Side-chain changes in a minibinder against ribonuclease H

A histidine on a target loop, close to a group of acidic side chains, marks the site considered here on ribonuclease H from Alphaproteobacteria. The binder has 63 residues and meets this site with two helices.

Target sequence: MKYKIYTDGACSGNPGKGGWAAIILNEKSNQSHISGNEVSTTNNRMELMAPIMALNKIKKKSEITIYTDSKYVKDGITDWIKKWKLNNWKSANKKPVKNKDLWVKLDNSCQKHKVTWKWVKAHAGNKYNNLADELAVIETQK

Starting binder sequence: RRFRDLSPREKEREFFEAFFRFYREQLEKLERRGGSSGDYPDFQERMNQLYKDLLRQLRRLNQ

Every structure, and every gain, loss or tie described here, comes from computation rather than measurement. Each design derives from the best one so far, called the parent, and changed residues always belong to the binder.

The first design has alanine in place of Glu12, leucine in place of Tyr23 and glutamine in place of Arg56, and its predicted affinity is lower. The original residues meet the target's His123, Lys71 and Cys11–Ser12 backbone, respectively. No reliable pose emerges, and no single change can be blamed.

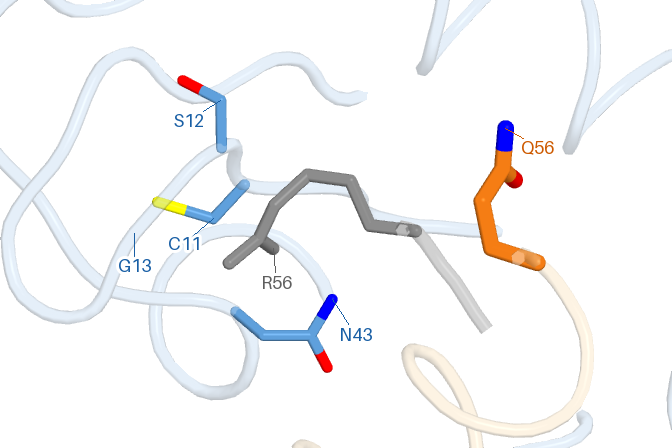
Glutamine in place of Arg56 near target Cys11, Ser12 and Gly13, with the old side chain gray, the new one orange and target residues blue. These views use one predicted model apiece and draw its polar contacts as dashes; the description keeps to bonds found in a majority of the models.

Threonine in place of Glu17, leucine in place of Ser36 and glutamate in place of Leu55 are together predicted to be harmful. The first two positions only graze the target, whereas Leu55 rests against its His123. A charge may suit that spot poorly, although the new pose is uncertain.

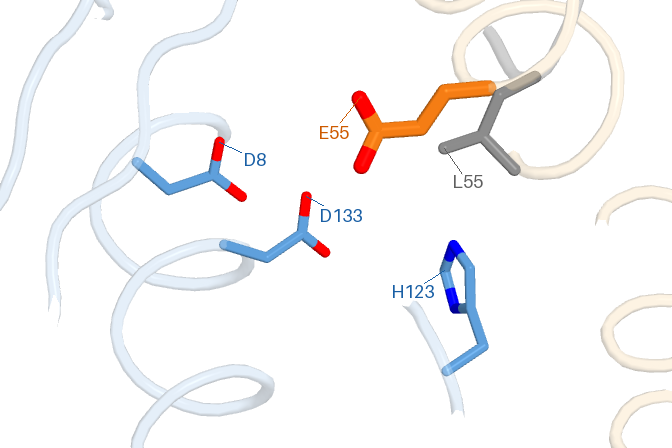
Glutamate in place of Leu55, overlaid on the parent's pose, with target Asp8, His123 and Asp133.

Tyrosine in place of Glu12 is predicted to diminish binding. The glutamate lies against the target's His123 and hydrogen-bonds to it. A bulky ring may fit less well, but there is no dependable pose to confirm this.

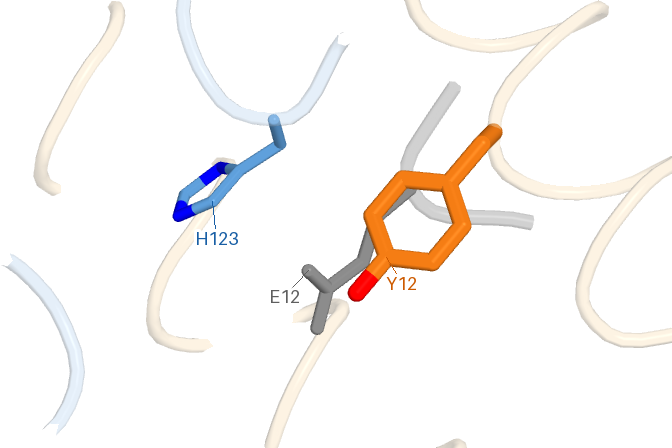
Tyrosine in place of Glu12 beside target His123.

With histidine in place of Asn48, the design is inferior by the score. Asn48, on the second helix, hydrogen-bonds to the target's Asn44 and Glu47. The variant cannot be positioned with confidence, so what histidine does here is unresolved.

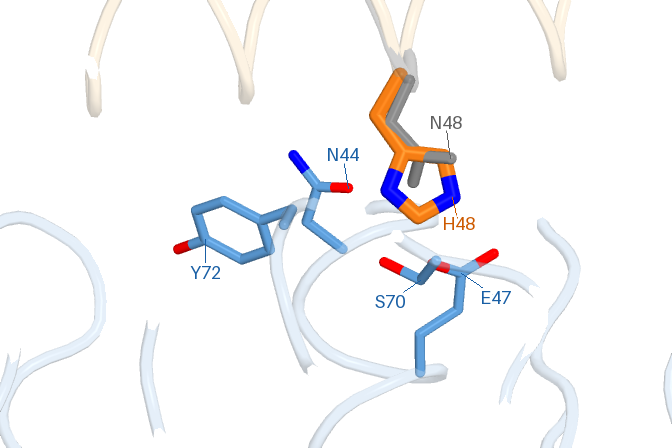
Histidine in place of Asn48, overlaid on the parent's pose, with target Asn44, Glu47 and Ser70.

With methionine in place of Phe16, aspartate in place of Glu45 and asparagine in place of Asp53, predicted affinity decreases. In the parent, Phe16 covers the target's Lys121 and Ala122, Glu45 meets its Asn44, Tyr72 and Lys98, and Asp53 has no stable partner. An unreliable pose leaves the cause open.

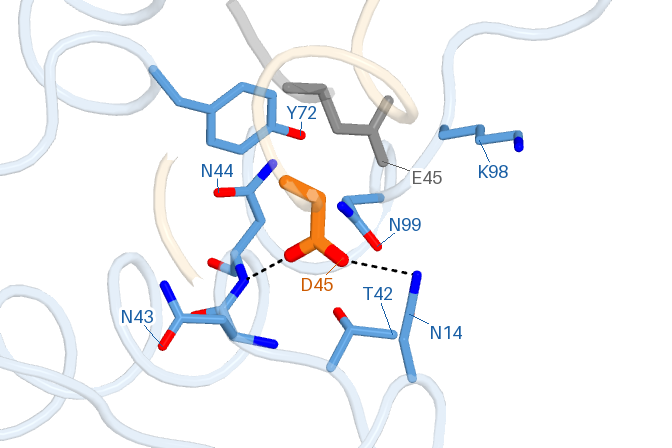
Aspartate in place of Glu45 near target Asn44, Tyr72 and Lys98.

Aspartate in place of Glu45, now paired with glutamine in place of Asn48, is predicted to be harmful. One side chain shortens and the other lengthens, which could disturb their polar contacts around the target's Asn44, though the pose is again in doubt.

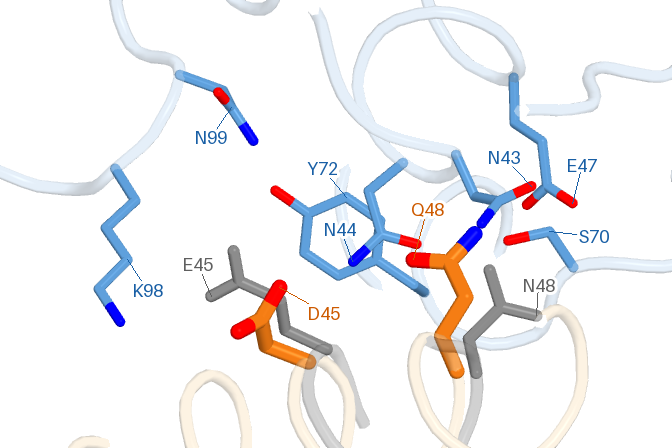
Glutamine in place of Asn48 and aspartate in place of Glu45, overlaid on the parent's pose, with target Asn44, Glu47 and Lys98.

Glutamine in place of Glu45, by itself, gives lower predicted affinity. The amide retains glutamate's shape but cannot form its salt bridge with the target's Lys98. That loss may matter in this parent, but no trustworthy pose shows it, and the starting binder remains the parent.

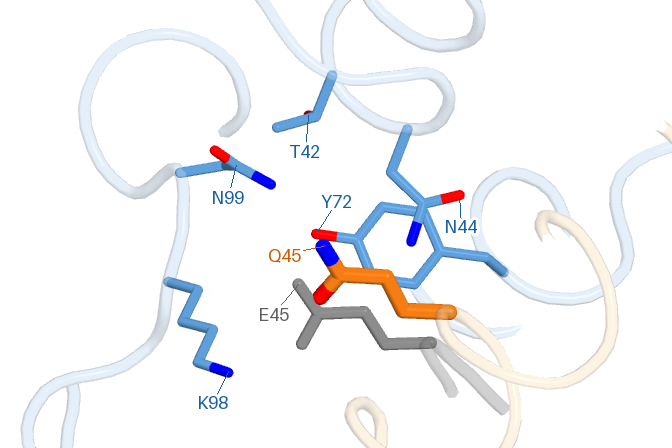
Glutamine in place of Glu45 near target Tyr72 and Lys98.

Glutamate in place of Asp42 and glutamate in place of Gln49 are together predicted to boost binding. Position 42 goes from no lasting contact to brushing the target's Ser91 and Asn93. Whereas Gln49 leans on the target's Asn14, Glu49 hydrogen-bonds to its Thr42 and Asn43 and to the backbone of its Asn43 and Asn44. A carboxylate suits the exposed amide groups at the start of a helix, making Glu49 the likelier contributor, though it is not tested alone. Both changes carry forward.

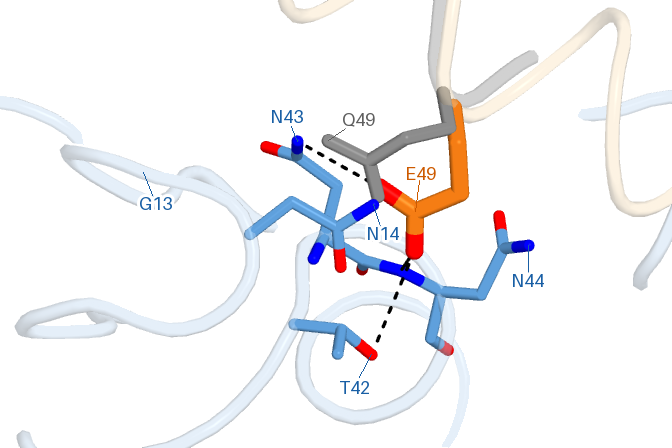
Glutamate in place of Gln49 with target Asn14, Thr42, Asn43 and Asn44.

For leucine in place of Glu45, histidine in place of Arg56 and histidine in place of Arg59, predicted affinity is far lower. The design gives up the charged groups that pair with the target's Lys98 and Asp133, as well as the arginine bonding to its Cys11–Ser12 backbone. These losses may add up, but the model finds no convincing pose.

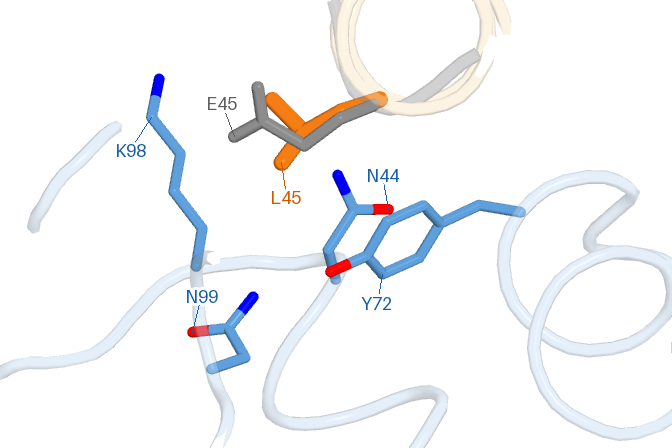
Leucine in place of Glu45 near target Asn44, Tyr72 and Lys98.

Tyrosine in place of Phe16 is predicted to be helpful. This first-helix ring keeps the target's Lys121 and Ala122 as neighbors and exchanges its Trp119 for His123, while the binder's Glu45 gains a hydrogen bond to the target's Asn44. The hydroxyl-bearing ring may sit better against this polar loop. This design becomes the parent.

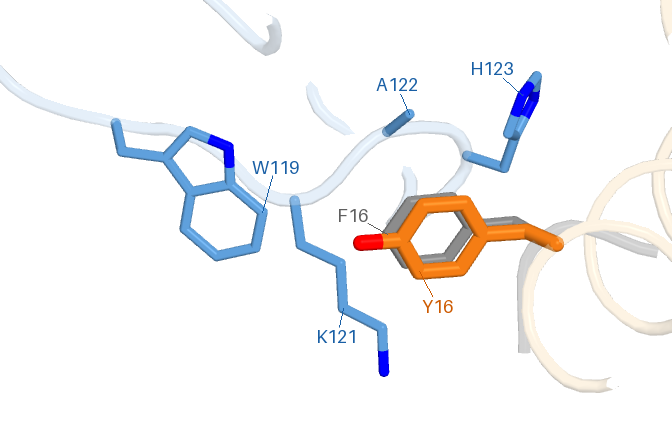
Tyrosine in place of Phe16 with target Trp119, Lys121, Ala122 and His123.

With methionine in place of Arg56, predicted affinity increases. Arginine's hydrogen bond to the target's Ser12 backbone gives way to light contact with its Ala10, Cys11, Ser12, Val137 and Thr140, and the binder's Asp53 gains a bond to the target's Asn43. A flexible, nonpolar chain may suit this partly hydrophobic patch, although such faint contacts explain little. Met56 is retained.

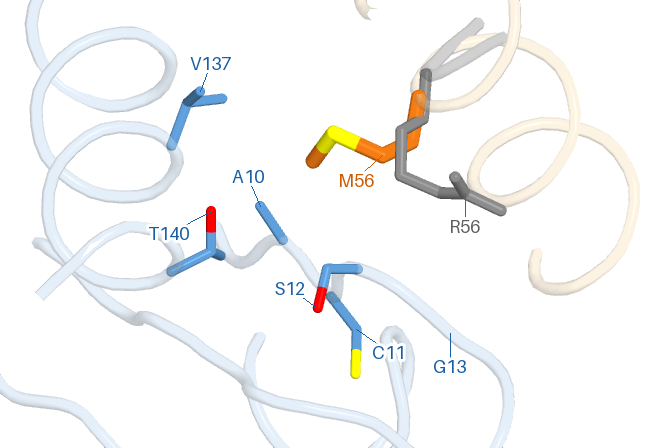
Methionine in place of Arg56 with target Ala10, Ser12, Val137 and Thr140.

The design with arginine in place of Tyr40, aspartate in place of Glu49 and tyrosine in place of Gln63 is inferior by the score. Positions 40 and 63 have little contact before or after. Asp49 bonds to the target's Asn14 and Asn43 but loses its Thr42, Asn44 and the backbone bonds, suggesting that the shorter acid cannot reach them. The parent keeps Glu49.

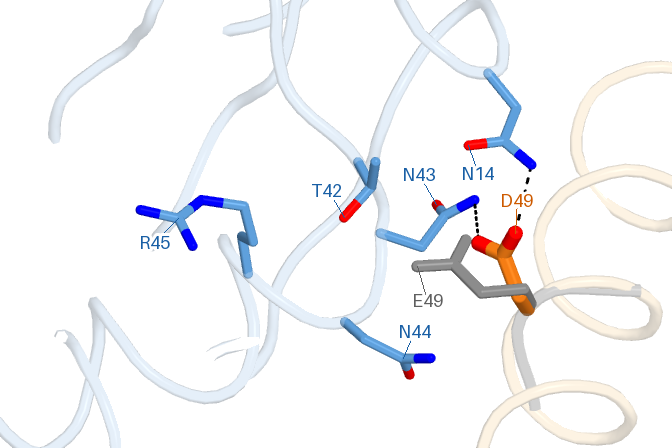
Aspartate in place of Glu49 with target Asn14, Thr42, Asn43 and Asn44.

With glutamate in place of Phe20, tyrosine in place of Gln44 and histidine in place of Glu45, predicted affinity is higher. Glu20 just reaches the target's Lys71, where Phe20 has no persistent contact. Tyr44 adds that lysine to glutamine's packing against the target's Tyr72 and Trp80, as a broad ring can. His45 preserves the hydrogen bonds to the target's Asn44 and lies against its Tyr72 and Lys98. The salt bridge to Lys98 passes to the binder's Glu42, which may explain why position 45 can now lose its charge. The three changes share the credit and enter the parent.

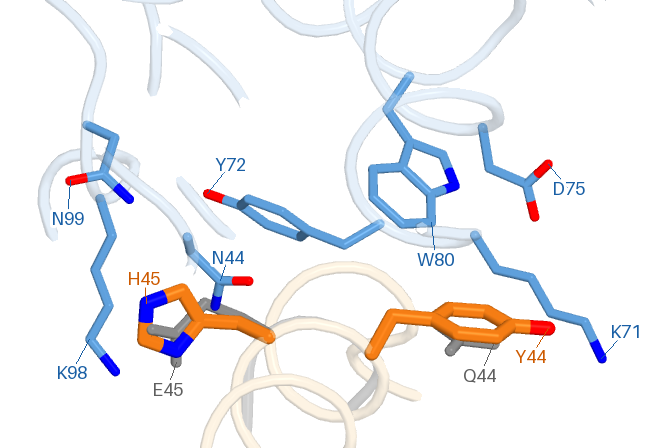
Histidine in place of Glu45 and tyrosine in place of Gln44 with target Asn44, Lys71, Tyr72, Trp80 and Lys98.

Histidine in place of Asn48 returns, with leucine in place of Asn62, and the pair is predicted to be harmless, without a gain. His48 keeps the bond to the target's Glu47 and replaces the bond to its Asn44 with packing there and on Ser70. Position 62 stays unengaged. The contrast with the earlier histidine design suggests that tolerance depends on the surrounding sequence. The parent is unchanged.

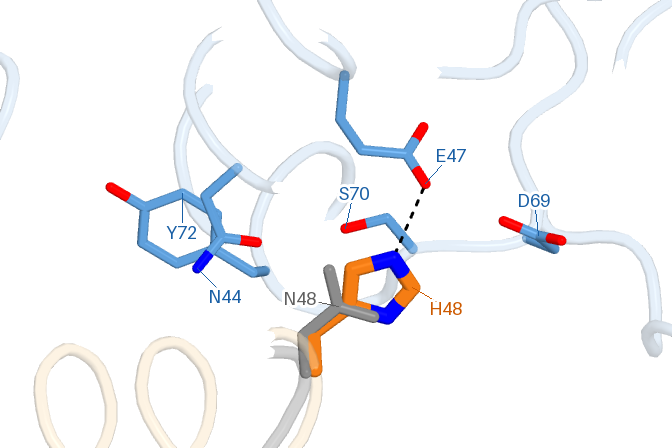
Histidine in place of Asn48 with target Asn44, Glu47 and Ser70.

Histidine in place of Asp39, aspartate in place of Tyr44 and aspartate in place of His45 are predicted to diminish binding greatly. Position 39 shifts from the target's Ala92 to its Trp80. Asp44 loses the target's Lys71 and Tyr72 and brings negative charge near its Asp75. Asp45 no longer rests on the target's Lys98, and the binder's Glu42 loses its salt bridge there. Reduced packing and repulsion plausibly act together.

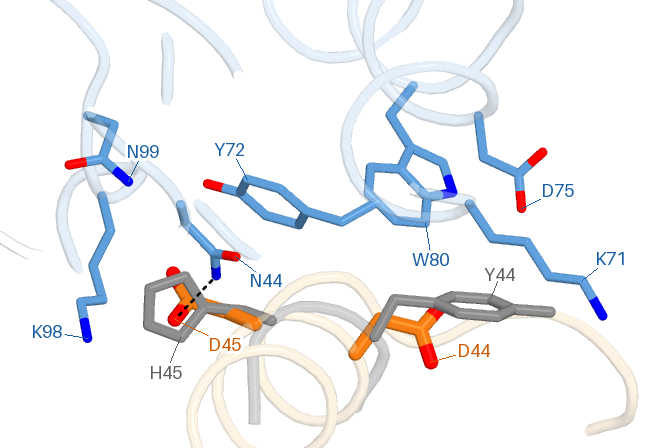
Aspartates in place of His45 and Tyr44 with target Tyr72, Asp75, Trp80 and Lys98.

Lysine in place of Arg59 leaves predicted affinity about the same. It maintains the salt bridge with the target's Asp133 and adds contact with its Val137, so either positive side chain appears adequate. The parent keeps arginine.

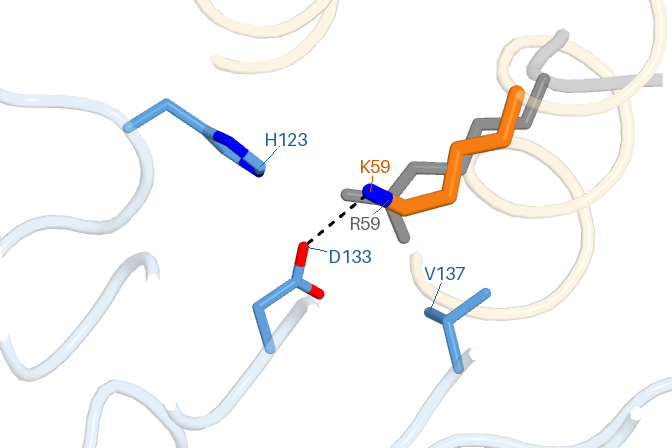
Lysine in place of Arg59 with target Asp133 and Val137.

Aspartate in place of Glu12, lysine in place of Arg13 and serine in place of Glu20 are predicted to be neutral overall. Either acid at position 12 touches the target's His123 while lying near its like-charged Asp133. Positions 13 and 20 have only glancing contacts to lose. None of these changes is adopted.

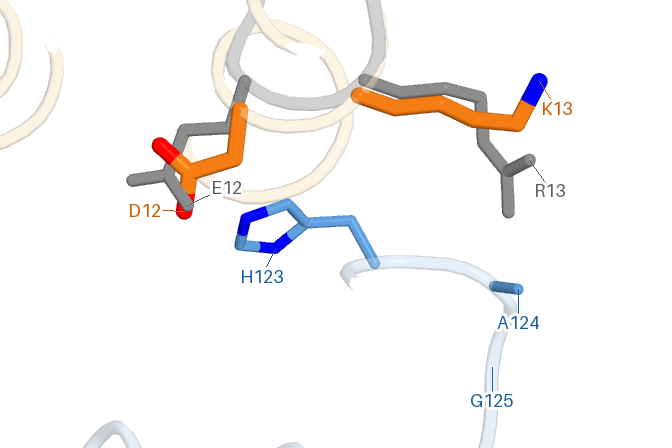
Aspartate in place of Glu12 and lysine in place of Arg13 near target His123 and Ala124.

With leucine in place of Glu12, glutamate in place of Pro41 and proline in place of Asp53, predicted affinity decreases sharply. Leu12 leaves the target's His123. Glu41 preserves packing on its Trp80 and Trp84 and bonds to the latter, while Pro53 trades bonds to its Asn14 and Asn43 for contact with Cys11 and Gly13. The binder's Tyr16 and Glu17 also release the target's Lys121. Proline may distort the second helix, but its effect is not isolated.

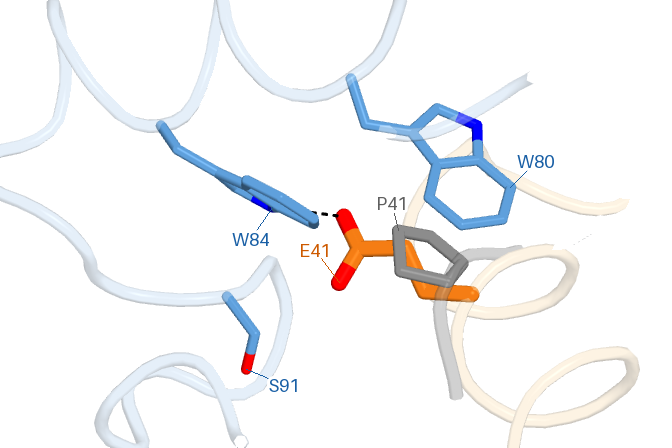
Glutamate in place of Pro41 with target Trp80 and Trp84.

The best design overall carries Tyr16, Glu20, Glu42, Tyr44, His45, Glu49 and Met56. It is far superior to the starting binder by the score, and its interface is modelled with confidence.

Final binder sequence: RRFRDLSPREKEREFYEAFERFYREQLEKLERRGGSSGDYPEFYHRMNELYKDLLMQLRRLNQ

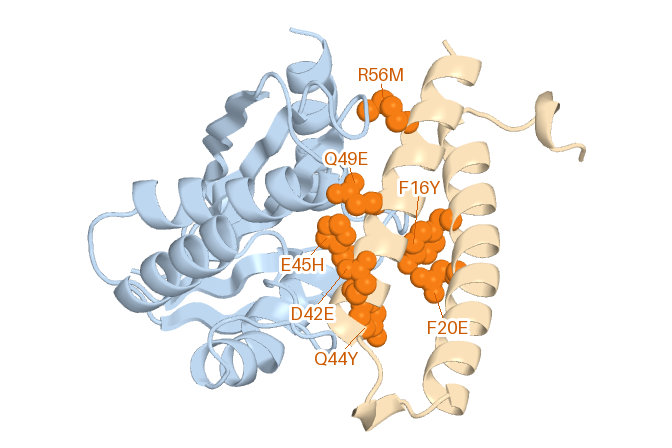
The whole final complex, with the target pale blue, the binder pale orange and side chains that differ from the start as orange spheres.

The predictions favor a second helix with polar contacts in the middle and packing toward either end. Centrally, they favor a full-length glutamate at binder position 49 for the target's Thr42–Asn44 segment, a hydrogen-bonding residue at 48 for its Glu47, and the never-varied Lys52 for its Asp8 and Glu47. At one end, the binder's Pro41, Tyr44 and His45 supply rings for the target's Trp80, Trp84 and Tyr72, with a nearby acid to pair with its Lys98. At the other, methionine at 56 suits the target's Val137, and arginine or lysine at 59 suits its Asp133. The target's His123 is best met by binder Tyr16, Tyr51 and Leu55, with an acid at 12.

The predictions disfavor tyrosine at 12 and leaving the target's Lys98 without an acidic partner. On the weaker evidence of combined changes, they also argue against aspartate at 44, 45 or 49, glutamate at 55 and proline at 53.